Recognizing a helical surface on a CBS domain protein

A tryptophan on a helix is the landmark of this site on a CBS domain-containing protein from Oceanospirillaceae. Around it lie aliphatic side chains, with charged residues farther out.

The target sequence is: MKVSDLMTPNVETVKMDTLLSDIWKIFKQHRFHHLPVVDEHNKLIGMISDRDVLYHISPRVESGNATVAEIEVLRKPAHQFMSRGPLTVYPNTSAARALRTIIEQSVSCLPVVDDEKNLLGILTWRDVIKFVLRRVEGGDASANEHDPSEGSVEPVQAGD

The starting design, a 92-residue minibinder, is: MRREIEEAIRRLEIAIEILEEFARRLKSPDPEAVEKLLHAVQLVLTAPGLVFLENGGDLSEEEREELKRMARRALRLVEQLERILRRRFRRF

Predicted structure:
Amino acid sequence: MKVSDLMTPNVETVKMDTLLSDIWKIFKQHRFHHLPVVDEHNKLIGMISDRDVLYHISPRVESGNATVAEIEVLRKPAHQFMSRGPLTVYPNTSAARALRTIIEQSVSCLPVVDDEKNLLGILTWRDVIKFVLRRVEGGDASANEHDPSEGSVEPVQAGD
Amino acid sequence: MRREIEEAIRRLEIAIEILEEFARRLKSPDPEAVEKLLHAVQLVLTAPGLVFLENGGDLSEEEREELKRMARRALRLVEQLERILRRRFRRF
């Protein structure tokens, strides 16, 4: 079992100059919780979580009671609040080694890159749960698991 | 070997029960407290996957179903906590 067998491929990304307001909209529209930050060549340079966004945005912004300073936070580019130098794995990394890394390093996800640091996907705790529920090893042939996120990932509903 | 698998499964169940109790006590949660609890639950959620990967062929059907049951409980807990965390942006 390798990382490529568990990971979510074809993930949405943002650029280092993408504004916090746009990143917030992306998280509100989708069920994923992490956005890789890539350069113009698809090389991974950082990571942003939806929790990073919620930490930076005052609740008063949505209520319409925000100060000018609180509104100006929305103009911050990704490179000003992203986590730099994230831990990564390769697609052929053992899945067990990758899960040990998640636990031992206390990270929420692992970006998956090739030898040239091109982003190939992301391995998240949700991918792990899908694996457990589907029993990839042990021959679970049932495709009718009650997992609503079958290949299309949307954030937990945040923008009613 | 068998004893180690059984003990790992037991520790995971206890951890999930503890985290479920903490989540029930969050009435008017501080976002920082919710985030820390969510992170702890997410770490616990990866442990069933590791048990499957390290012991996959050696797991009994009962053990597989128990790990699946724990994974479902933990997933529900994460979804609950994520809804609490995100509601602060929708309910002002």

The binder lays its second and third helices against the target, around that tryptophan, W125. Mutations are always in the binder, and each variant is made from, and compared with, the best design so far. All structures and outcomes here are computed predictions, unconfirmed by experiment.

The first variant combines T46I, F52H and E82Y. T46 rests against target I102, I103 and W125, F52 against F131 and R135, and E82 hydrogen-bonds to H33. It ranks far lower, with no reliable placement on the target. Crowding at 46 or added polarity at 52 could be responsible, but the mutations cannot be separated.

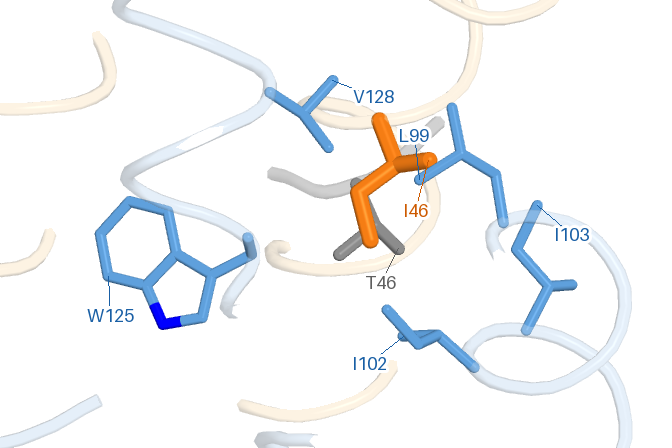
T46I beside target I102, I103 and W125, with the old side chain gray, the new one orange and target residues blue. Each close-up shows one of several predicted models, with close polar atoms joined by dashes; the text goes by what most predictions agree on, which may be fewer bonds.

Next come F52W, K68L and R72K. F52 lies against target F131 and R135, K68 grazes L133 and D140, and R72 touches L133. Predicted binding is about the same, so the starting design stays. W52 and L68 both reach target V136, K72 keeps L133, and binder H39 gains a hydrogen bond to S108. This edge seems tolerant, but its extra contacts bring no net gain.

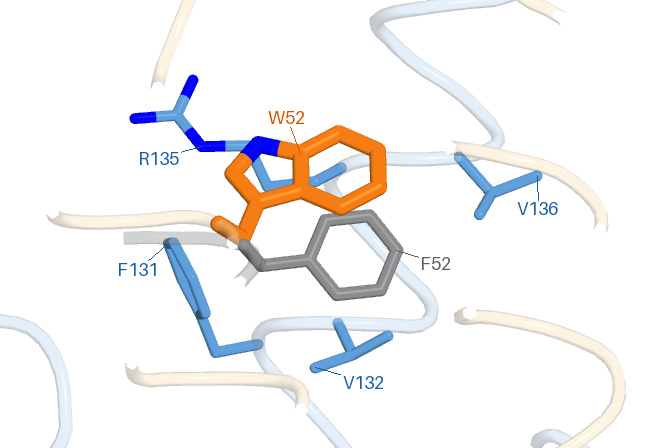
F52W with target F131, V132, R135 and V136.

H39Y and L45Y alter the second helix, where H39 hydrogen-bonds to the backbone of target S106 and L45 meets W125 and I129. This variant is predicted to bind far worse, and its position is uncertain. Tyrosine may be too long for the histidine's hydrogen bond, too bulky for the leucine's space, or both.

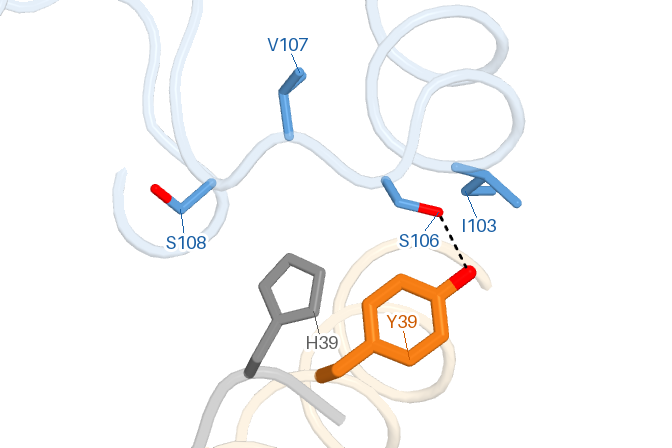
H39Y near target S106, V107 and S108.

V78I adds one carbon to a third-helix valine that touches target W125. The design ranks lower and has no dependable bound structure. Since both side chains are hydrophobic and branched, the likely cause is a lack of room against the tryptophan.

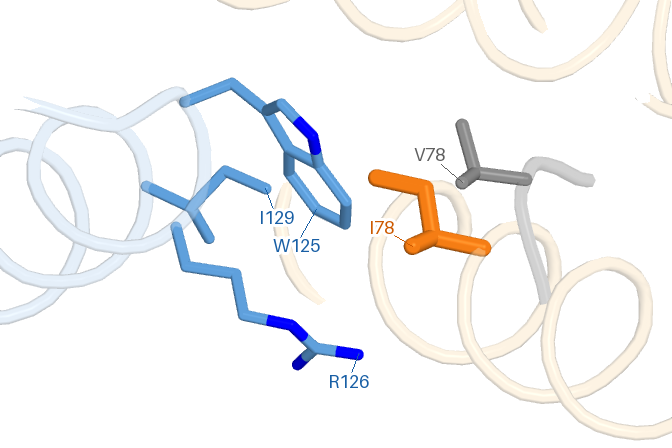
V78I beside target W125, R126 and I129.

Another variant carries L53Q, R86V and F89Y. L53 nestles among target M1, A95, A96, L99 and F131, R86 forms a salt bridge with D50, and F89 touches W24 and L54. Predicted binding is much weaker, with no settled arrangement. A polar amide in a greasy pocket is one plausible cost, and removing the charge opposite D50 is another.

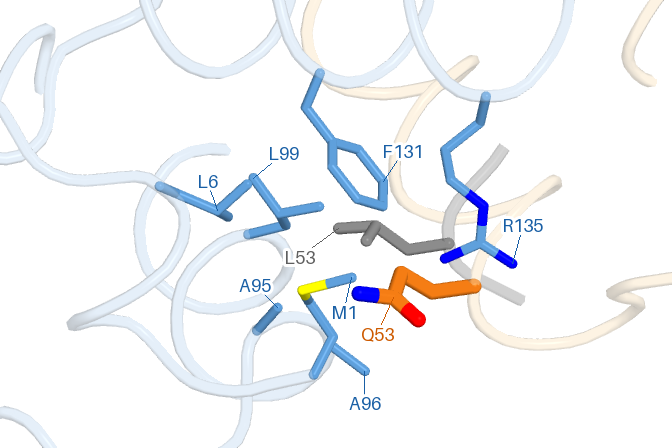
L53Q among target M1, A95, A96, L99 and F131.

L45F changes only the leucine against target W125 and I129. It is predicted to bind worse, and its contacts cannot be trusted. Together with the earlier variant containing L45Y, this suggests that an aromatic ring fits poorly here, even without a hydroxyl.

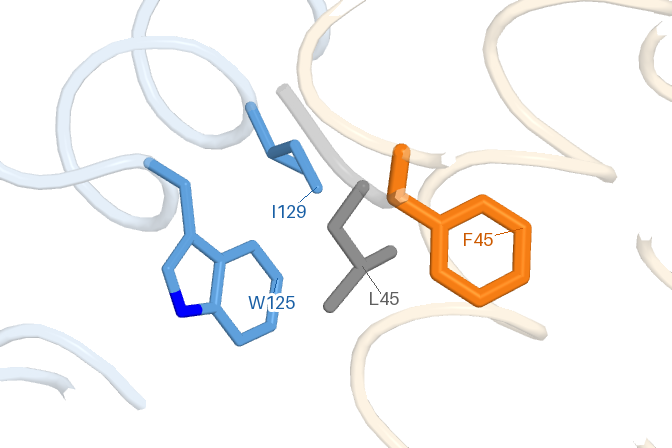
L45F with target W125 and I129.

E65R and E82K reverse two charges on the third helix. E65 has no steady partner, while E82 hydrogen-bonds to target H33. The pair ranks lower and finds no clear placement. Lysine at 82 may lose that bond and be repelled by nearby target R126, though E65R could contribute.

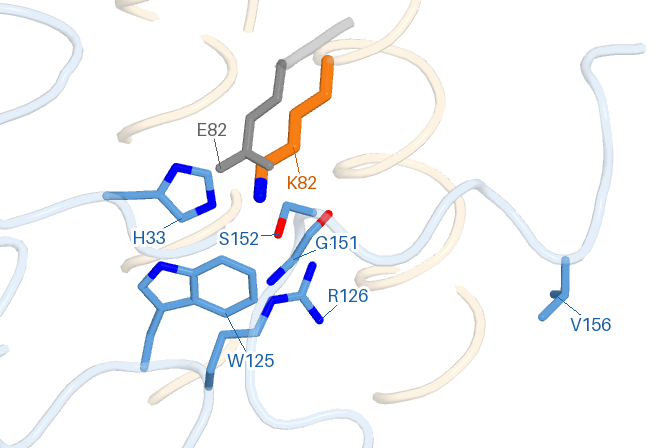
E82K near target H33, W125 and R126.

L50W, L53Q and L85Q replace three leucines. L50 contacts target A96, L99 and R100, L53 occupies the pocket beside F131, and L85 touches R51 and L54. The result ranks far lower, with the binding mode unresolved. Both variants containing L53Q fare badly, which casts suspicion on it without isolating it.

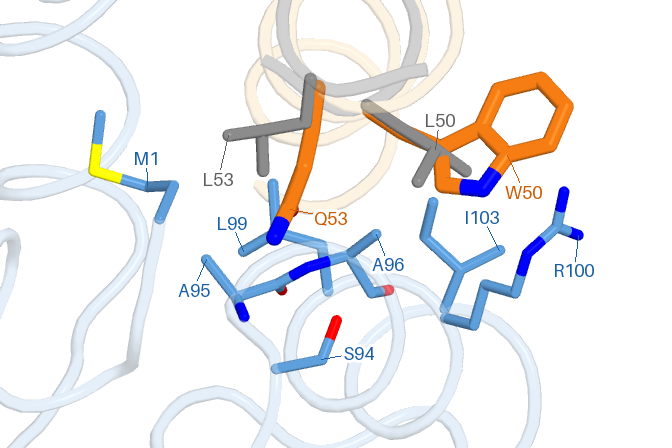
L53Q and L50W near target A95, A96, L99 and R100, with the variant laid onto the earlier design's pose.

G49A, L75V and F89W come together. G49 skims target L99, V128 and V132, L75 lies against W125 and I129, and F89 touches W24 and L54. The ranking is essentially unchanged, and the starting design is retained. A49 stays at the same fringe, V75 keeps I129 but loses W125, and W89 adds target V53. Small gains and losses may cancel.

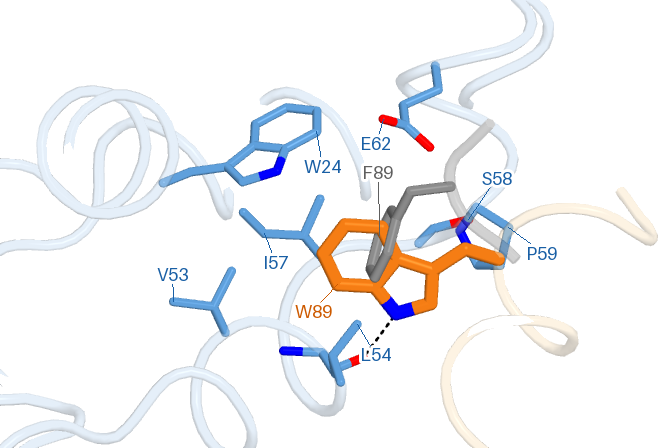
F89W with target W24, V53 and L54.

L50Y alone replaces the leucine against target A96, L99 and R100. Predicted binding is weaker, and the complex is poorly defined. As the earlier L50W variant also hints, this patch may not accommodate a large ring.

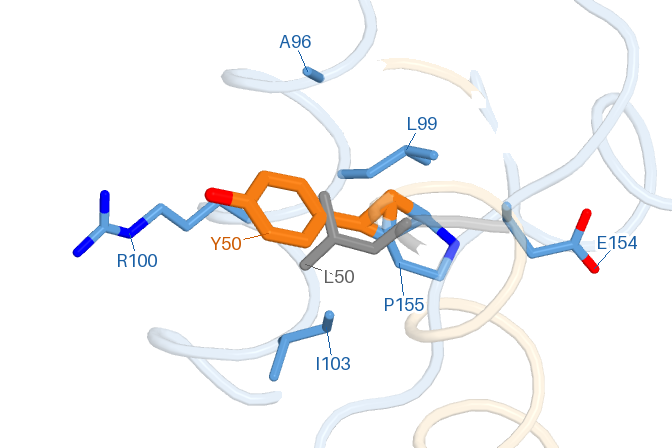
L50Y beside target A96, L99 and R100.

L43M and L53Y change a leucine touching target S106 and the pocket leucine between A95 and F131. The variant is predicted to bind much worse and has no credible docked position. Tyrosine may overfill the pocket or bury its hydroxyl there, although the methionine is not cleared of blame.

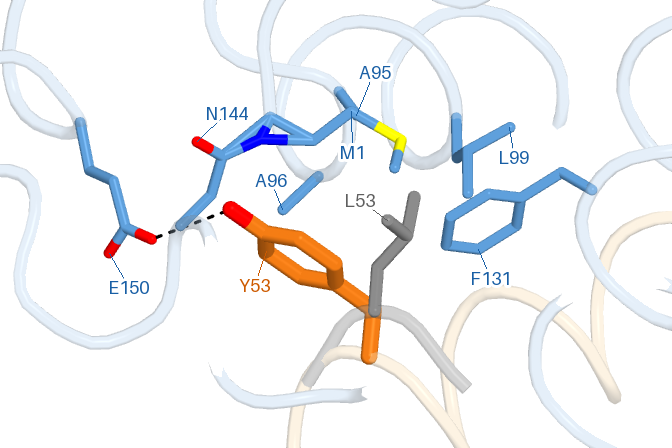
L53Y among target M1, A95, L99 and F131.

E54R reverses the charge of a glutamate that forms a salt bridge with target R100. It ranks far lower, leaving the interface in doubt. Two arginines facing each other would repel, which may matter more than the missing bridge.

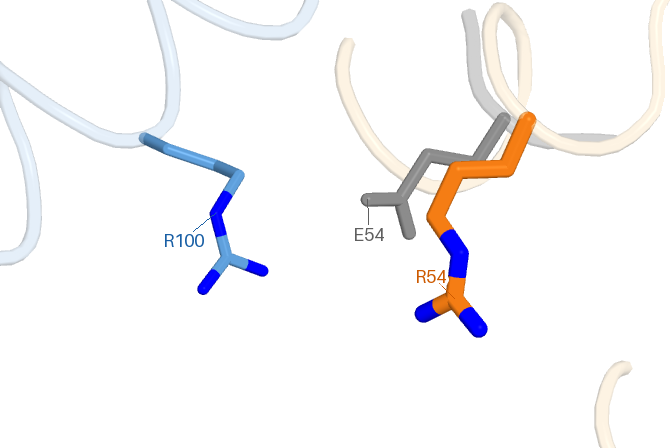
E54R and target R100.

L50A, R86G and F89P alter the leucine beside target L99, the arginine paired with D50 and the phenylalanine against W24 and L54. Predicted binding is far weaker, and no trustworthy complex emerges. Besides removing contact surface, these mutations put glycine and proline into the third helix, where either could disrupt it.

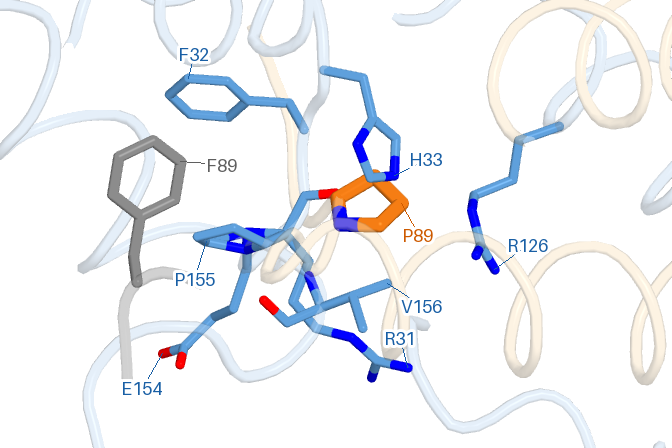
F89P with target R31, F32 and H33, the variant being laid onto the earlier design's pose.

R91G removes a side chain near the binder's C-terminus that has no steady target contact. This variant ranks higher and becomes the best design so far. The backbone of G91 hydrogen-bonds to target E62, while binder L85 loses its contact with L54. Glycine's flexibility may let the chain end turn toward the glutamate.

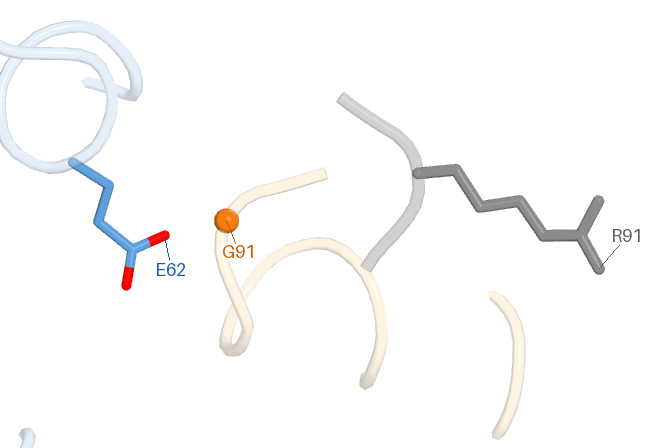
R91G and target E62, with the old binder laid onto the new pose.

On this background, F89L replaces a ring that now touches target W24, K28, D50, V53 and L54. It is predicted to bind worse and is not kept. L89 meets F27 and L54, and its backbone hydrogen-bonds to W24. Binder L85 regains target L54, but binder E35 loses a salt bridge to R51. Leucine probably covers this broad patch less well than a ring does.

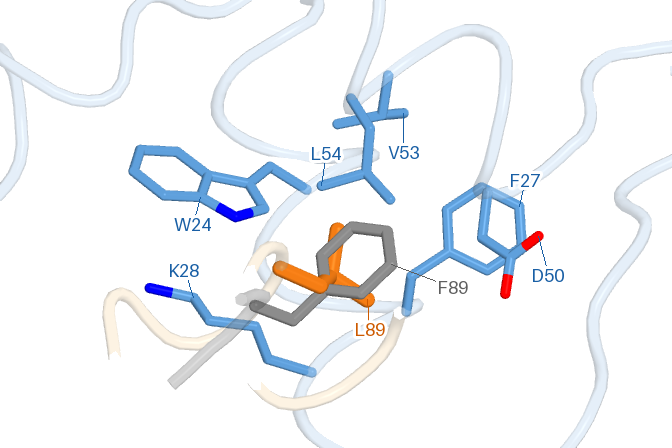
F89L near target W24, F27, V53 and L54.

E35W and E54T remove two glutamates from the second helix, which form salt bridges with target R51 and R100, respectively. Predicted binding is stronger, and both mutations join R91G in the best design so far. W35 spreads across target D50, R51 and L54, whereas T54 only brushes A96 and R100. Binder F52 loses R135, and K68 loses V136. The broad indole may supply the gain, though it is not tested alone. The bridge to R100 is dispensable here, which supports repulsion as the explanation for E54R.

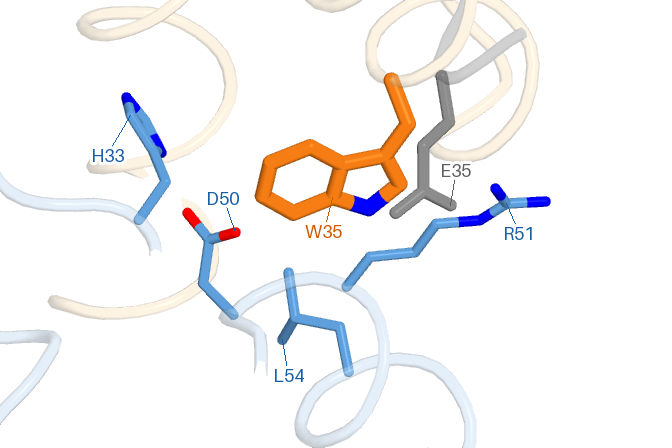
E35W with target H33, D50, R51 and L54.

R90E reverses the charge of another arginine without a steady partner. The design ranks about level, and the mutation is not carried forward. E90 makes only glancing contact with target E62, and binder R86 gains a hydrogen bond to the backbone of K28. Position 90 is probably too peripheral for its charge to count.

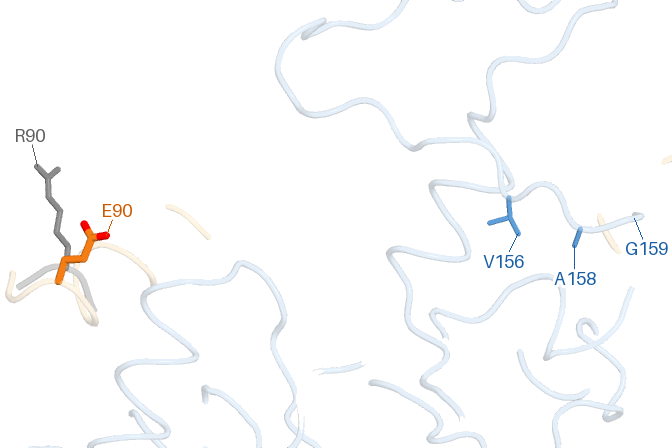
R90E with target V156, A158 and G159.

P48L, E82Y and F92Y span both helices and the tail. P48 touches target V132, E82 hydrogen-bonds to H33 and forms a salt bridge with R126, and F92 rests against W24. The variant is predicted to bind far better, and all three mutations are kept. The binder shifts on the target. L48 still meets V132, Y82 lies against H33 and D50 and hydrogen-bonds to both, and Y92 just reaches E62. Binder F89 gains I57 and P59, and H39 trades its hydrogen bond with S108 for another with S106. Leucine may steady the helix where proline strained it, and tyrosine offers both a ring and a polar tip. Neither can take sole credit, and E82Y also appeared in the low-ranking first variant, so its companions evidently matter.

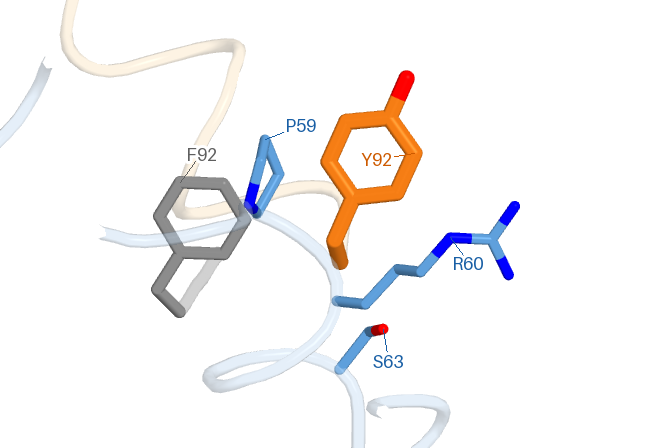
F92Y near target P59, R60 and S63, with the old binder laid onto the new pose.

This is the best design overall, carrying E35W, P48L, E54T, E82Y, R91G and F92Y. It ranks far higher than the start, and its interface is predicted with confidence.

Its sequence is: MRREIEEAIRRLEIAIEILEEFARRLKSPDPEAVWKLLHAVQLVLTALGLVFLTNGGDLSEEEREELKRMARRALRLVEQLYRILRRRFRGY

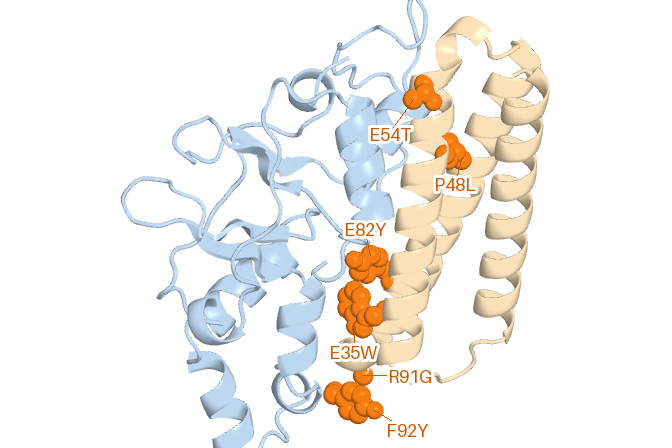
The whole final complex, with the target pale blue, the binder pale orange and side chains that differ from the start as orange spheres.

For this target, the predictions favor compact aliphatic side chains at the center of the interface: binder L45 and V78 against target W125, L50 beside A96 and L99, and L53 in the pocket by F131. The best design also keeps T46 against target I102 and I103, and H39 hydrogen-bonded to S106. Rings are favored farther out, with binder F89 over target L54 and, as parts of combined changes, W35 over R51 and Y82 bonded to H33 and D50. Leucine at 48 accompanies the largest predicted gain, and glycine suits position 91. The predictions argue against enlarging 45, 50 or 78, shrinking 89 to leucine, or placing a positive charge at 54 opposite target R100. Less directly, they also discourage polar or bulky residues at 53.